Scientist: The surface this nanobody covers on bacterial inorganic pyrophosphatase is a stretch of strands and nearby loops, with aromatic and aliphatic side chains among several acidic ones.

The target sequence is: MSQFSIYCKDKLVGHSKLESSDPPMGVAFGDFIPNNTYEDVKPEIVVSYGHQEHLELKVFTESGKQIPCIAVAIQDNTAELPEWLIVEVLGIPYPEYEEIFPQHVEAYKNKFKK

The starting nanobody, numbered sequentially rather than by an antibody scheme, is: QVQLQESGGGLVQAGGSLRLSCAASGSISSMNVMGWYRQAPGKQREFVAISFFERTSYAGSVKGRFTISRDNAKNTVYLQMNSLEPEDTAVYYCNVQGYAGNYWGQGTQVTVSA

Co-folded model of the target and the binder:
């Protein structure tokens, strides 16, 4: 099962499996598993959802390829909801989406074969 | 730009129900984070409910009594409030967030009498 690396600028801040998707929209998202470095950026992440472009969030595959996308964002509501920590990757173009997430594309297609 | 307008507030006796609506002027999608917050006189604004994609969560004080829902085709988010208590008296605010915006409504008053 793939693990994707999440960077804030040049610093690794955690990982995600990006286990959830909206393939027609070019979206992958999932639980964000932070590392210790995340604590340095967490205060800014918490207050900036909706305007996180200055954080330069990036996502890399296990092989080290940066995922092309319009935006990466982190929802951190853990102060009130301990398990609400989500990373989202938006606007991933085709064909790259299907190359990176063939399982999401296949699962989406199978929803219409029931 | 998204403008939000809450409605459905009012005076209700304890044990009663109200349904709040929040109409958005722009398109909303499953990738928008929808929330309800409330502020009682003299208190800080507090979290009530949040929805993102298929995930929902609630403040402990309202869990089991309140339900957030959304109708993306109507650009509307709802809060169904059952078994209301006097402590639920507050101005209720709708919030819509996305990766590129954070919008608040002007609020609707809910008053629960004993």
């Amino acid at each position: 099962m793939s693990q994707f690396s999440i960077y804030c600028k040049d610093k690794l801040v955690g990982h995600s499996k990006l286990e959830s998707s909206d393939p027609p929209m070019g979206v992958a998202f999932g639980d964000f598993i932070p590392n210790n470095t995340y604590e340095d950026v967490k205060p800014e992440i918490v207050v900036s959802y909706g305007h996180q472009e200055h954080l330069e969030l990036k996502v890399f595959t296990e092989s080290g390829k940066q995922i092309p996308c319009i935006a990466v964002a982190i929802q951190d509501n853990t102060a009130e909801l301990p398990e609400w920590l989500i990373v989202e990757v938006l606007g991933i173009p085709y064909p790259e989406y299907e190359e990176i997430f063939p399982q999401h594309v296949e699962a989406y297609k199978n929803k219409f074969k029931k | 730009q998204v403008q939000l307008q809450e409605s459905g507030g009012g005076l209700v006796q304890a044990g009663g129900s109200l349904r709040l609506s929040c109409a958005a002027s722009g398109s909303i999608s499953s990738m928008n984070v929808m929330g309800w917050y409330r502020q009682a006189p003299g208190k800080q604004r507090e979290f009530v409910a949040i929805s993102f994609f298929e995930r929902t969560s609630y403040a402990g004080s309202v869990k089991g009594r309140f339900t957030i829902s959304r109708d993306n085709a109507k650009n509307t988010v709802y809060l169904q409030m059952n078994s209301l208590e006097p402590e639920d008296t507050a101005v209720y605010y709708c919030n819509v967030q996305g990766y590129a915006g954070n919008y608040w409504g002007q609020g609707t008053q809910v008053t629960v009498s004993a």

How do they meet?

Colleague: The binder's three variable loops, CDR1, CDR2 and CDR3, all touch the target, as does a little of its framework. The structures are computed, so every effect on binding is a prediction rather than a measurement. Each trial builds on the best design so far, the reference, and is compared with it.

Scientist: What does the swap I50->V in CDR2 do?

Colleague: The variant is expected to be a much weaker binder. I50 rests against the target's W84, and with valine the complex has no reliable placement. Valine is one carbon smaller and may not reach that ring well.

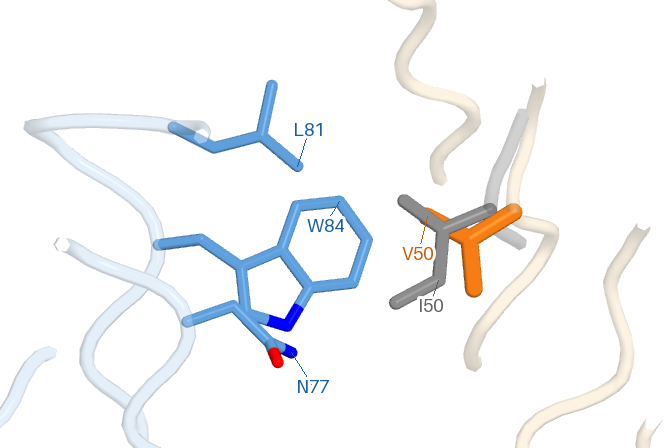
I50->V laid onto the reference pose near target N77, L81 and W84, with the old side chain gray, the new one orange and target residues blue. Dashes in these pictures mark polar contacts in a single prediction; only those that persist from model to model count as bonds in the text.

Scientist: And F52->L in CDR2 with Y99->H in CDR3?

Colleague: Expect a far weaker binder. F52 lies among target F29, Q75, W84, I86 and E88, while Y99 covers target A71 and L90. Shrinking both may cost hydrophobic packing, but the new arrangement is uncertain and neither swap can be singled out.

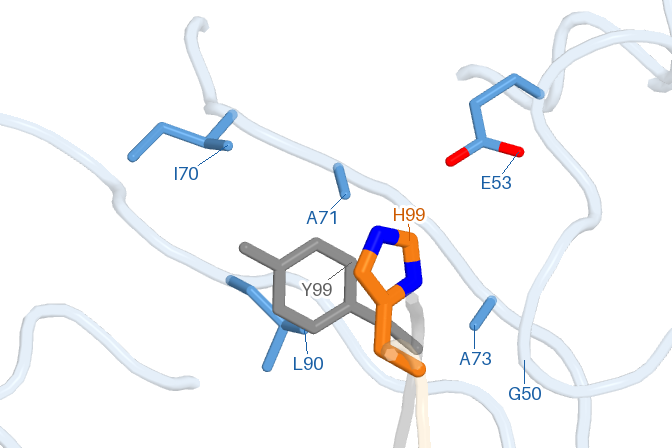
Y99->H near target G50, E53, I70, A71, A73 and L90.

Scientist: What about S57->K in CDR2 with G101->T in CDR3?

Colleague: That is expected to be a weaker binder. Lysine keeps serine's contacts with target L81 and W84 and adds a salt bridge to E83, but T101 loses glycine's backbone hydrogen bond to target G50. Either swap could be responsible.

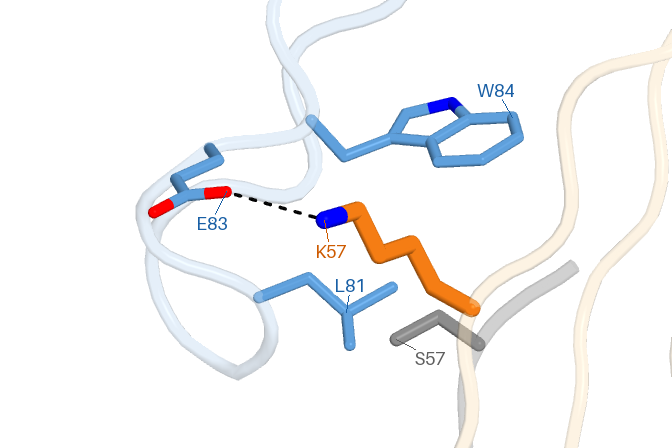
S57->K beside target L81, E83 and W84.

Scientist: How does R55->N in CDR2 fare?

Colleague: A much weaker binder is expected. R55 forms salt bridges with target E19 and D31 and leans on W84 and I86. Asparagine yields no dependable pose, plausibly because it lacks both the charge and the length for that site.

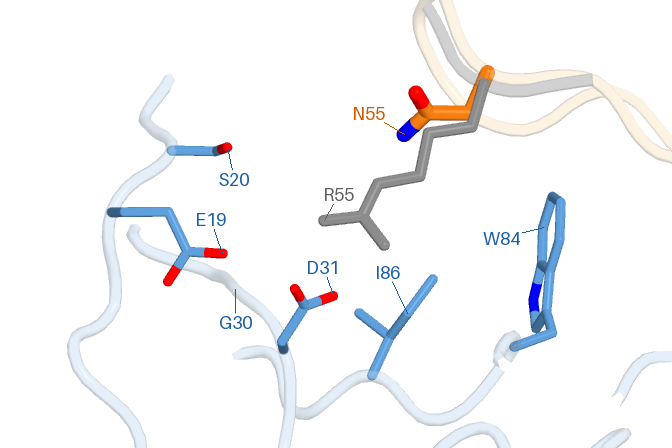
R55->N laid onto the reference pose near target E19, D31, W84 and I86.

Scientist: Suppose M31->L in CDR1 comes with F52->R?

Colleague: The pair is expected to make a far weaker binder. M31 touches target V27, F29 and E88, next to F52's site, and the variant cannot be placed with confidence. A charge in that largely hydrophobic patch may be costly, though this trial doesn't isolate it.

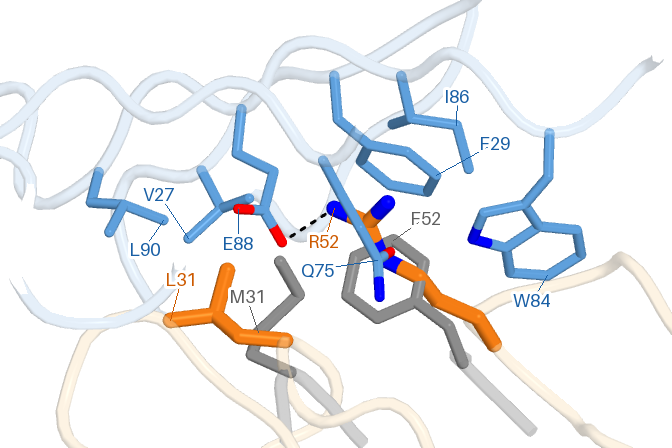
F52->R and M31->L among target V27, F29, Q75, W84, I86 and E88.

Scientist: What happens with G101->S?

Colleague: This is expected to be a stronger binder, and it becomes the reference. Serine keeps the same backbone hydrogen bond to target G50, so the contacts don't explain the gain. Being less flexible than glycine, it may steady the loop without threonine's branching.

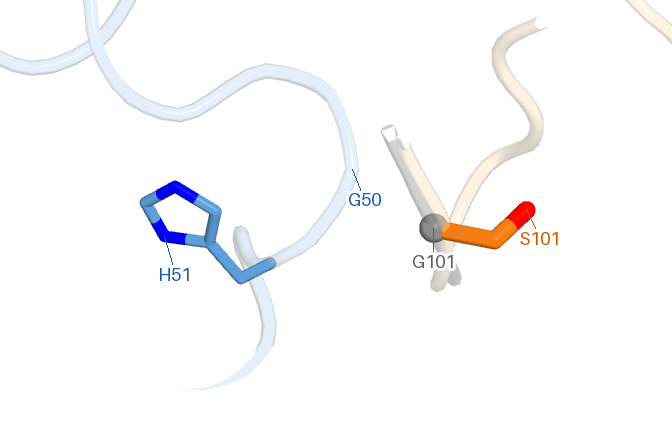
G101->S beside target G50 and H51.

Scientist: And F53->Y in CDR2?

Colleague: A stronger binder is expected, so Y53 joins S101 in the reference. The ring still sits against target D22, V27 and F29, and its new hydroxyl hydrogen-bonds to D22. That probably outweighs binder R55 losing touch with target F29.

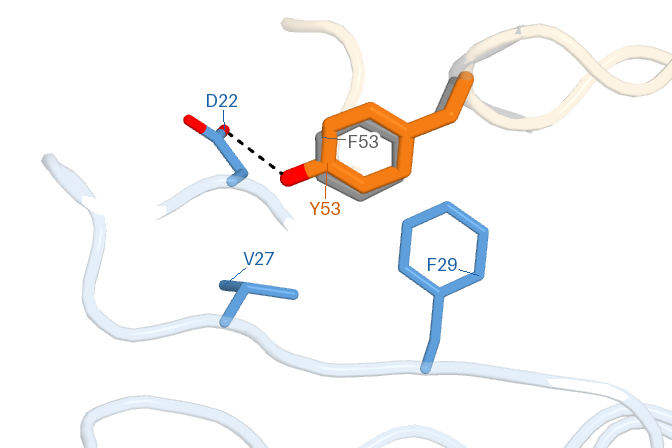
F53->Y with target D22, V27 and F29.

Scientist: What does G98->E do in CDR3?

Colleague: It is expected to give a much weaker binder. Glycine only grazes target Y49 and G50, and glutamate finds no lasting partner. Binder R55 picks up target G30, but S101 loses its bond to target G50 and Y53 its contact with target V27. A side chain here may distort the loop.

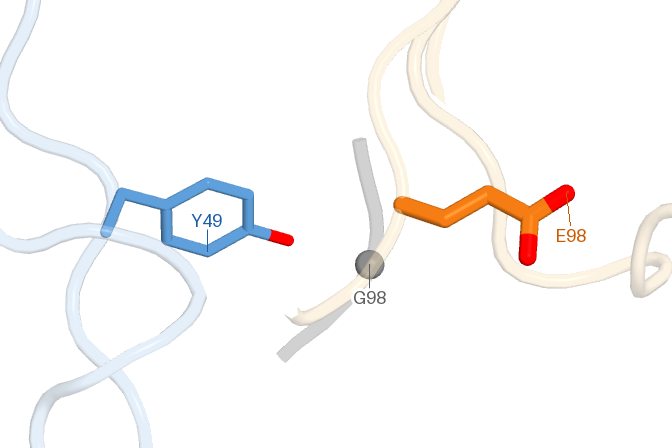
G98->E near target Y49.

Scientist: How about F52->I?

Colleague: Expect a far weaker binder. Phenylalanine's contacts, from target F29 across to W84 and E88, give way to an uncertain pose. Isoleucine is also hydrophobic, which suggests that the ring's size and flat shape matter.

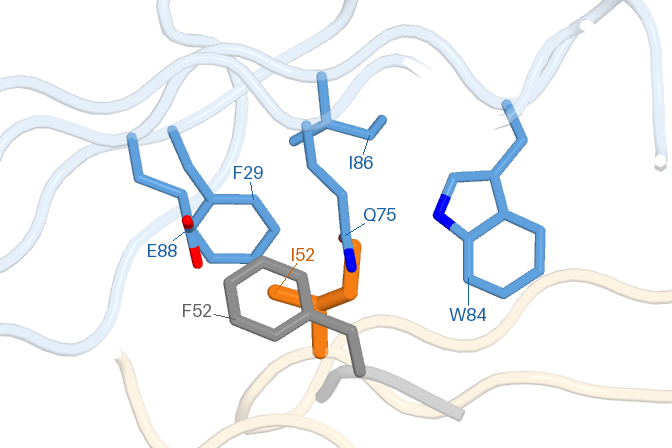
F52->I among target F29, Q75, W84, I86 and E88.

Scientist: And T56->V in CDR2?

Colleague: Predicted binding is about the same, and the reference stays. Either residue merely brushes target W84, so the hydroxyl seems dispensable. Framework residue F47 gains contact with target E80, without evident benefit.

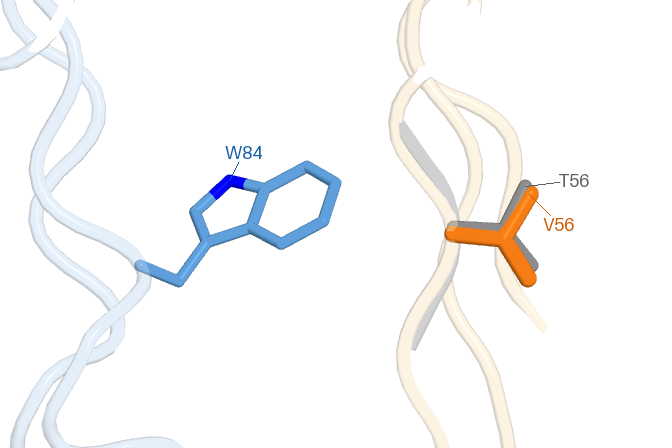
T56->V near target W84.

Scientist: What comes of G98->R?

Colleague: It is expected to be a weaker binder. Arginine, like glycine, hardly meets target Y49 and G50, while binder M31 and E54 lose contact with target V27 and F29, respectively. With both charges faring poorly, glycine's smallness or flexibility is the likelier requirement.

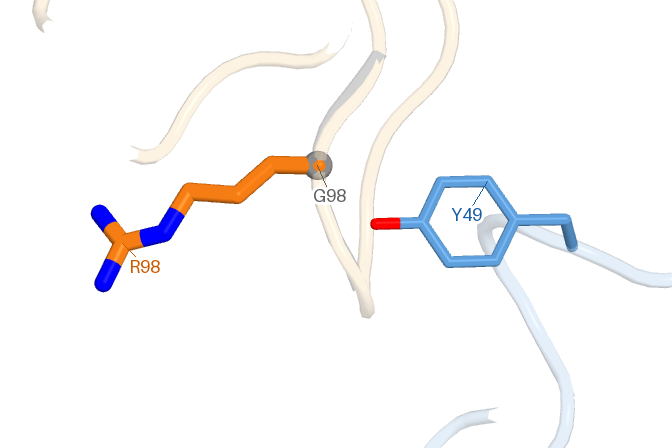
G98->R near target Y49.

Scientist: What about I50->M?

Colleague: A comparable binder is expected, so I50 stays. Methionine keeps the contact with target W84 and also reaches N77. Set beside valine, this suggests the position needs enough hydrophobic reach, with little reward for more.

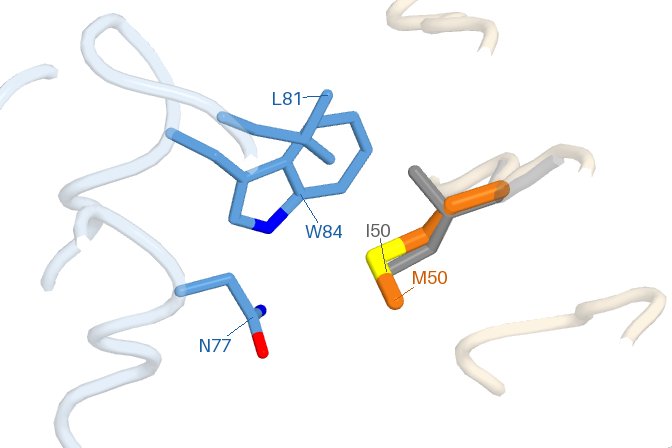
I50->M with target N77, L81 and W84.

Scientist: How do T56->I and S57->G fare together?

Colleague: They are expected to make a stronger binder, and both enter the reference. Position 56 still only skims target W84, glycine gives up most of serine's contact with target L81 and W84, and binder F47 gains target E80. Glycine might let the loop settle differently, but the contacts give no clear explanation and the credit can't be divided.

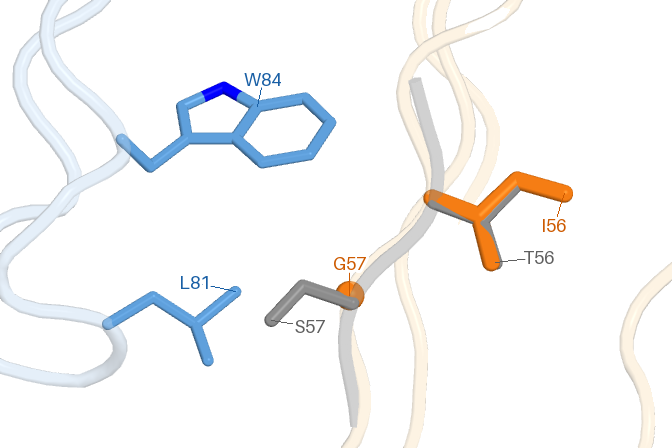
S57->G and T56->I near target L81 and W84.

Scientist: And S51->T with E54->V, both in CDR2?

Colleague: Expected binding is essentially unchanged, and neither is kept. Position 51 stays at the fringe of target W84. Valine drops E54's hydrogen bond to target S20 and its contact with F29, while binder R55 gains target I86. E54's contacts may be dispensable, or their loss may be offset.

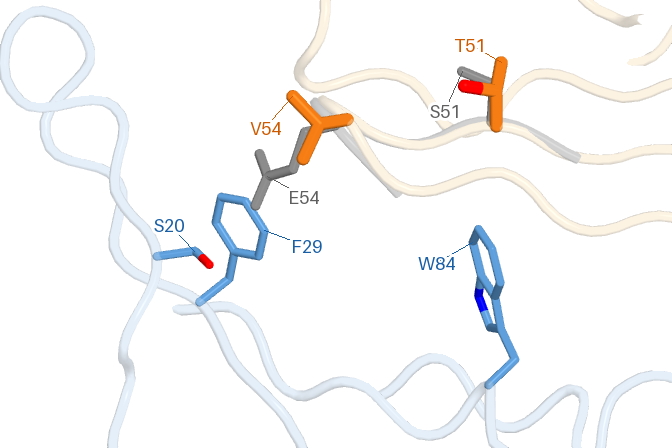
E54->V and S51->T near target S20, F29 and W84.

Scientist: What about G57->E with S101->T?

Colleague: That combination is expected to be a much weaker binder. Yet glutamate adds packing against target L81 and W84, T101 keeps the backbone bond to target G50, binder A100 also bonds to G50, and R55 gains target I86. These contacts don't explain the result. Repulsion from nearby target acids or strain from threonine's branch might.

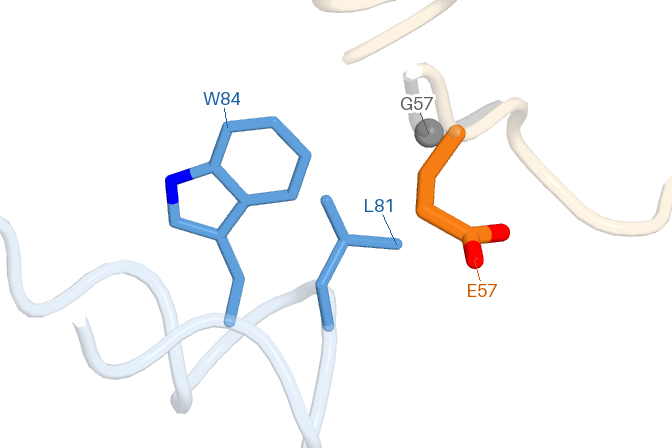
G57->E beside target L81 and W84.

Scientist: What does Y99->G do?

Colleague: A weaker binder is expected. Tyrosine covers target I70, A71 and L90, whereas glycine just grazes G50 and H51. Binder S101 also loses its bond to target G50, so the ring may both bury a hydrophobic patch and position CDR3.

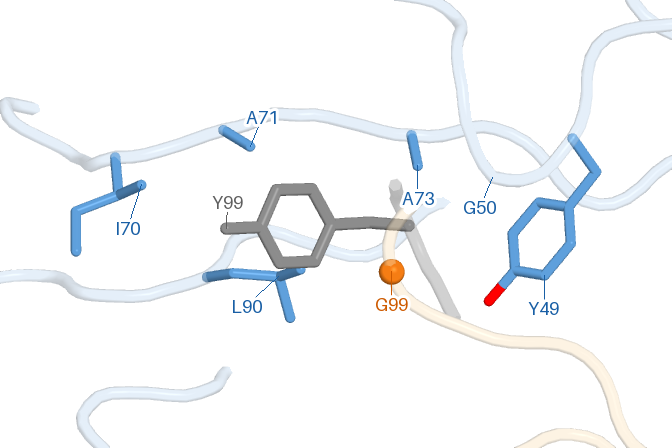
Y99->G near target Y49, G50, I70, A71, A73 and L90.

Scientist: And F52->L with Y58->L, also in CDR2?

Colleague: This is expected to be a weaker binder. L52 retains target W84 and I86 but loses F29, Q75 and E88, while position 58 scarcely meets target L81 either way. Binder V33, Y53 and E54 also lose their links to target Q75, V27 and S20, respectively. The missing ring at 52 is a plausible cause, though Y58->L may contribute.

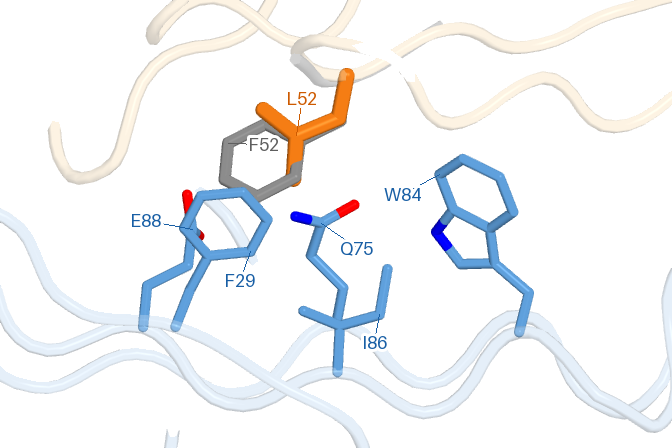
F52->L among target F29, Q75, W84, I86 and E88.

Scientist: How does G57->K fare?

Colleague: Expect a weaker binder. Lysine presses against target L81 and W84, which glycine hardly reaches, and forms a salt bridge with E83, but binder F47 loses target E80. Bulk here may disturb the neighboring fit by more than the salt bridge repays.

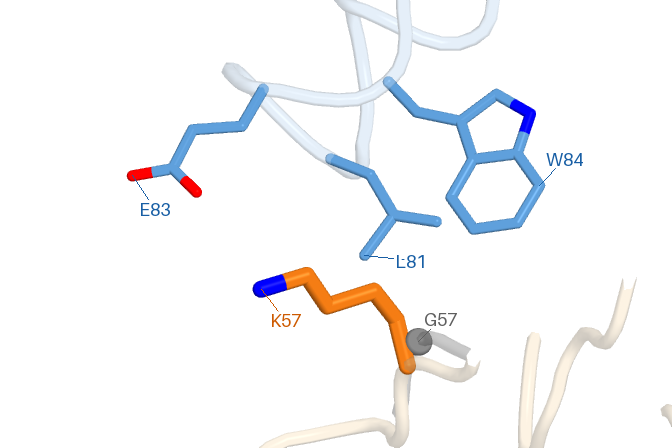
G57->K beside target L81, E83 and W84.

Scientist: Which design comes out best overall?

Colleague: The one carrying F53->Y, T56->I, S57->G and G101->S. It is expected to be a much stronger binder than the start, and its interface is predicted with confidence.

Its sequence is: QVQLQESGGGLVQAGGSLRLSCAASGSISSMNVMGWYRQAPGKQREFVAISFYERIGYAGSVKGRFTISRDNAKNTVYLQMNSLEPEDTAVYYCNVQGYASNYWGQGTQVTVSA

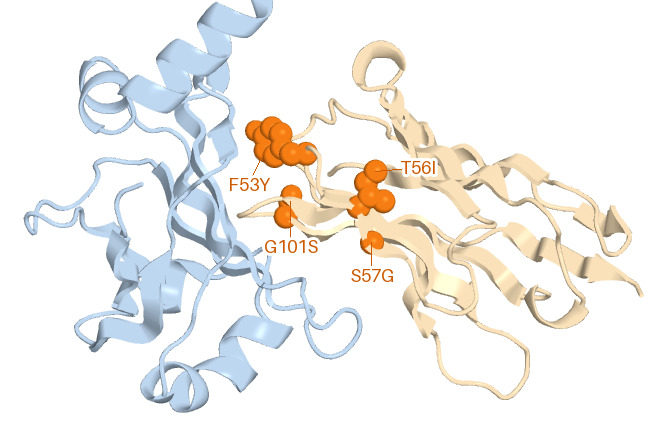
The whole final complex, with the target pale blue, the binder pale orange and side chains that differ from the start as orange spheres.

Scientist: So what does this target want from a binder?

Colleague: The predictions favor an interface built around CDR2. That means phenylalanine at 52 for the patch around target F29, W84 and I86, arginine at 55 for target E19 and D31, tyrosine at 53 to bond with target D22, and a sufficiently long hydrophobic residue at 50 against target W84. In CDR3 they favor tyrosine at 99 over target I70, A71 and L90, glycine at 98, and serine at 101 with its backbone bonded to target G50.

Binder positions 51, 54 and 56 appear more tolerant, and 57 does best as glycine, alongside I56. The predictions argue against removing the ring at 52 or 99, shortening 50 or 55, and putting long charged residues at 57 or 98, even when they add contacts. Threonine at 101 is suspect too, though it appears only in paired swaps.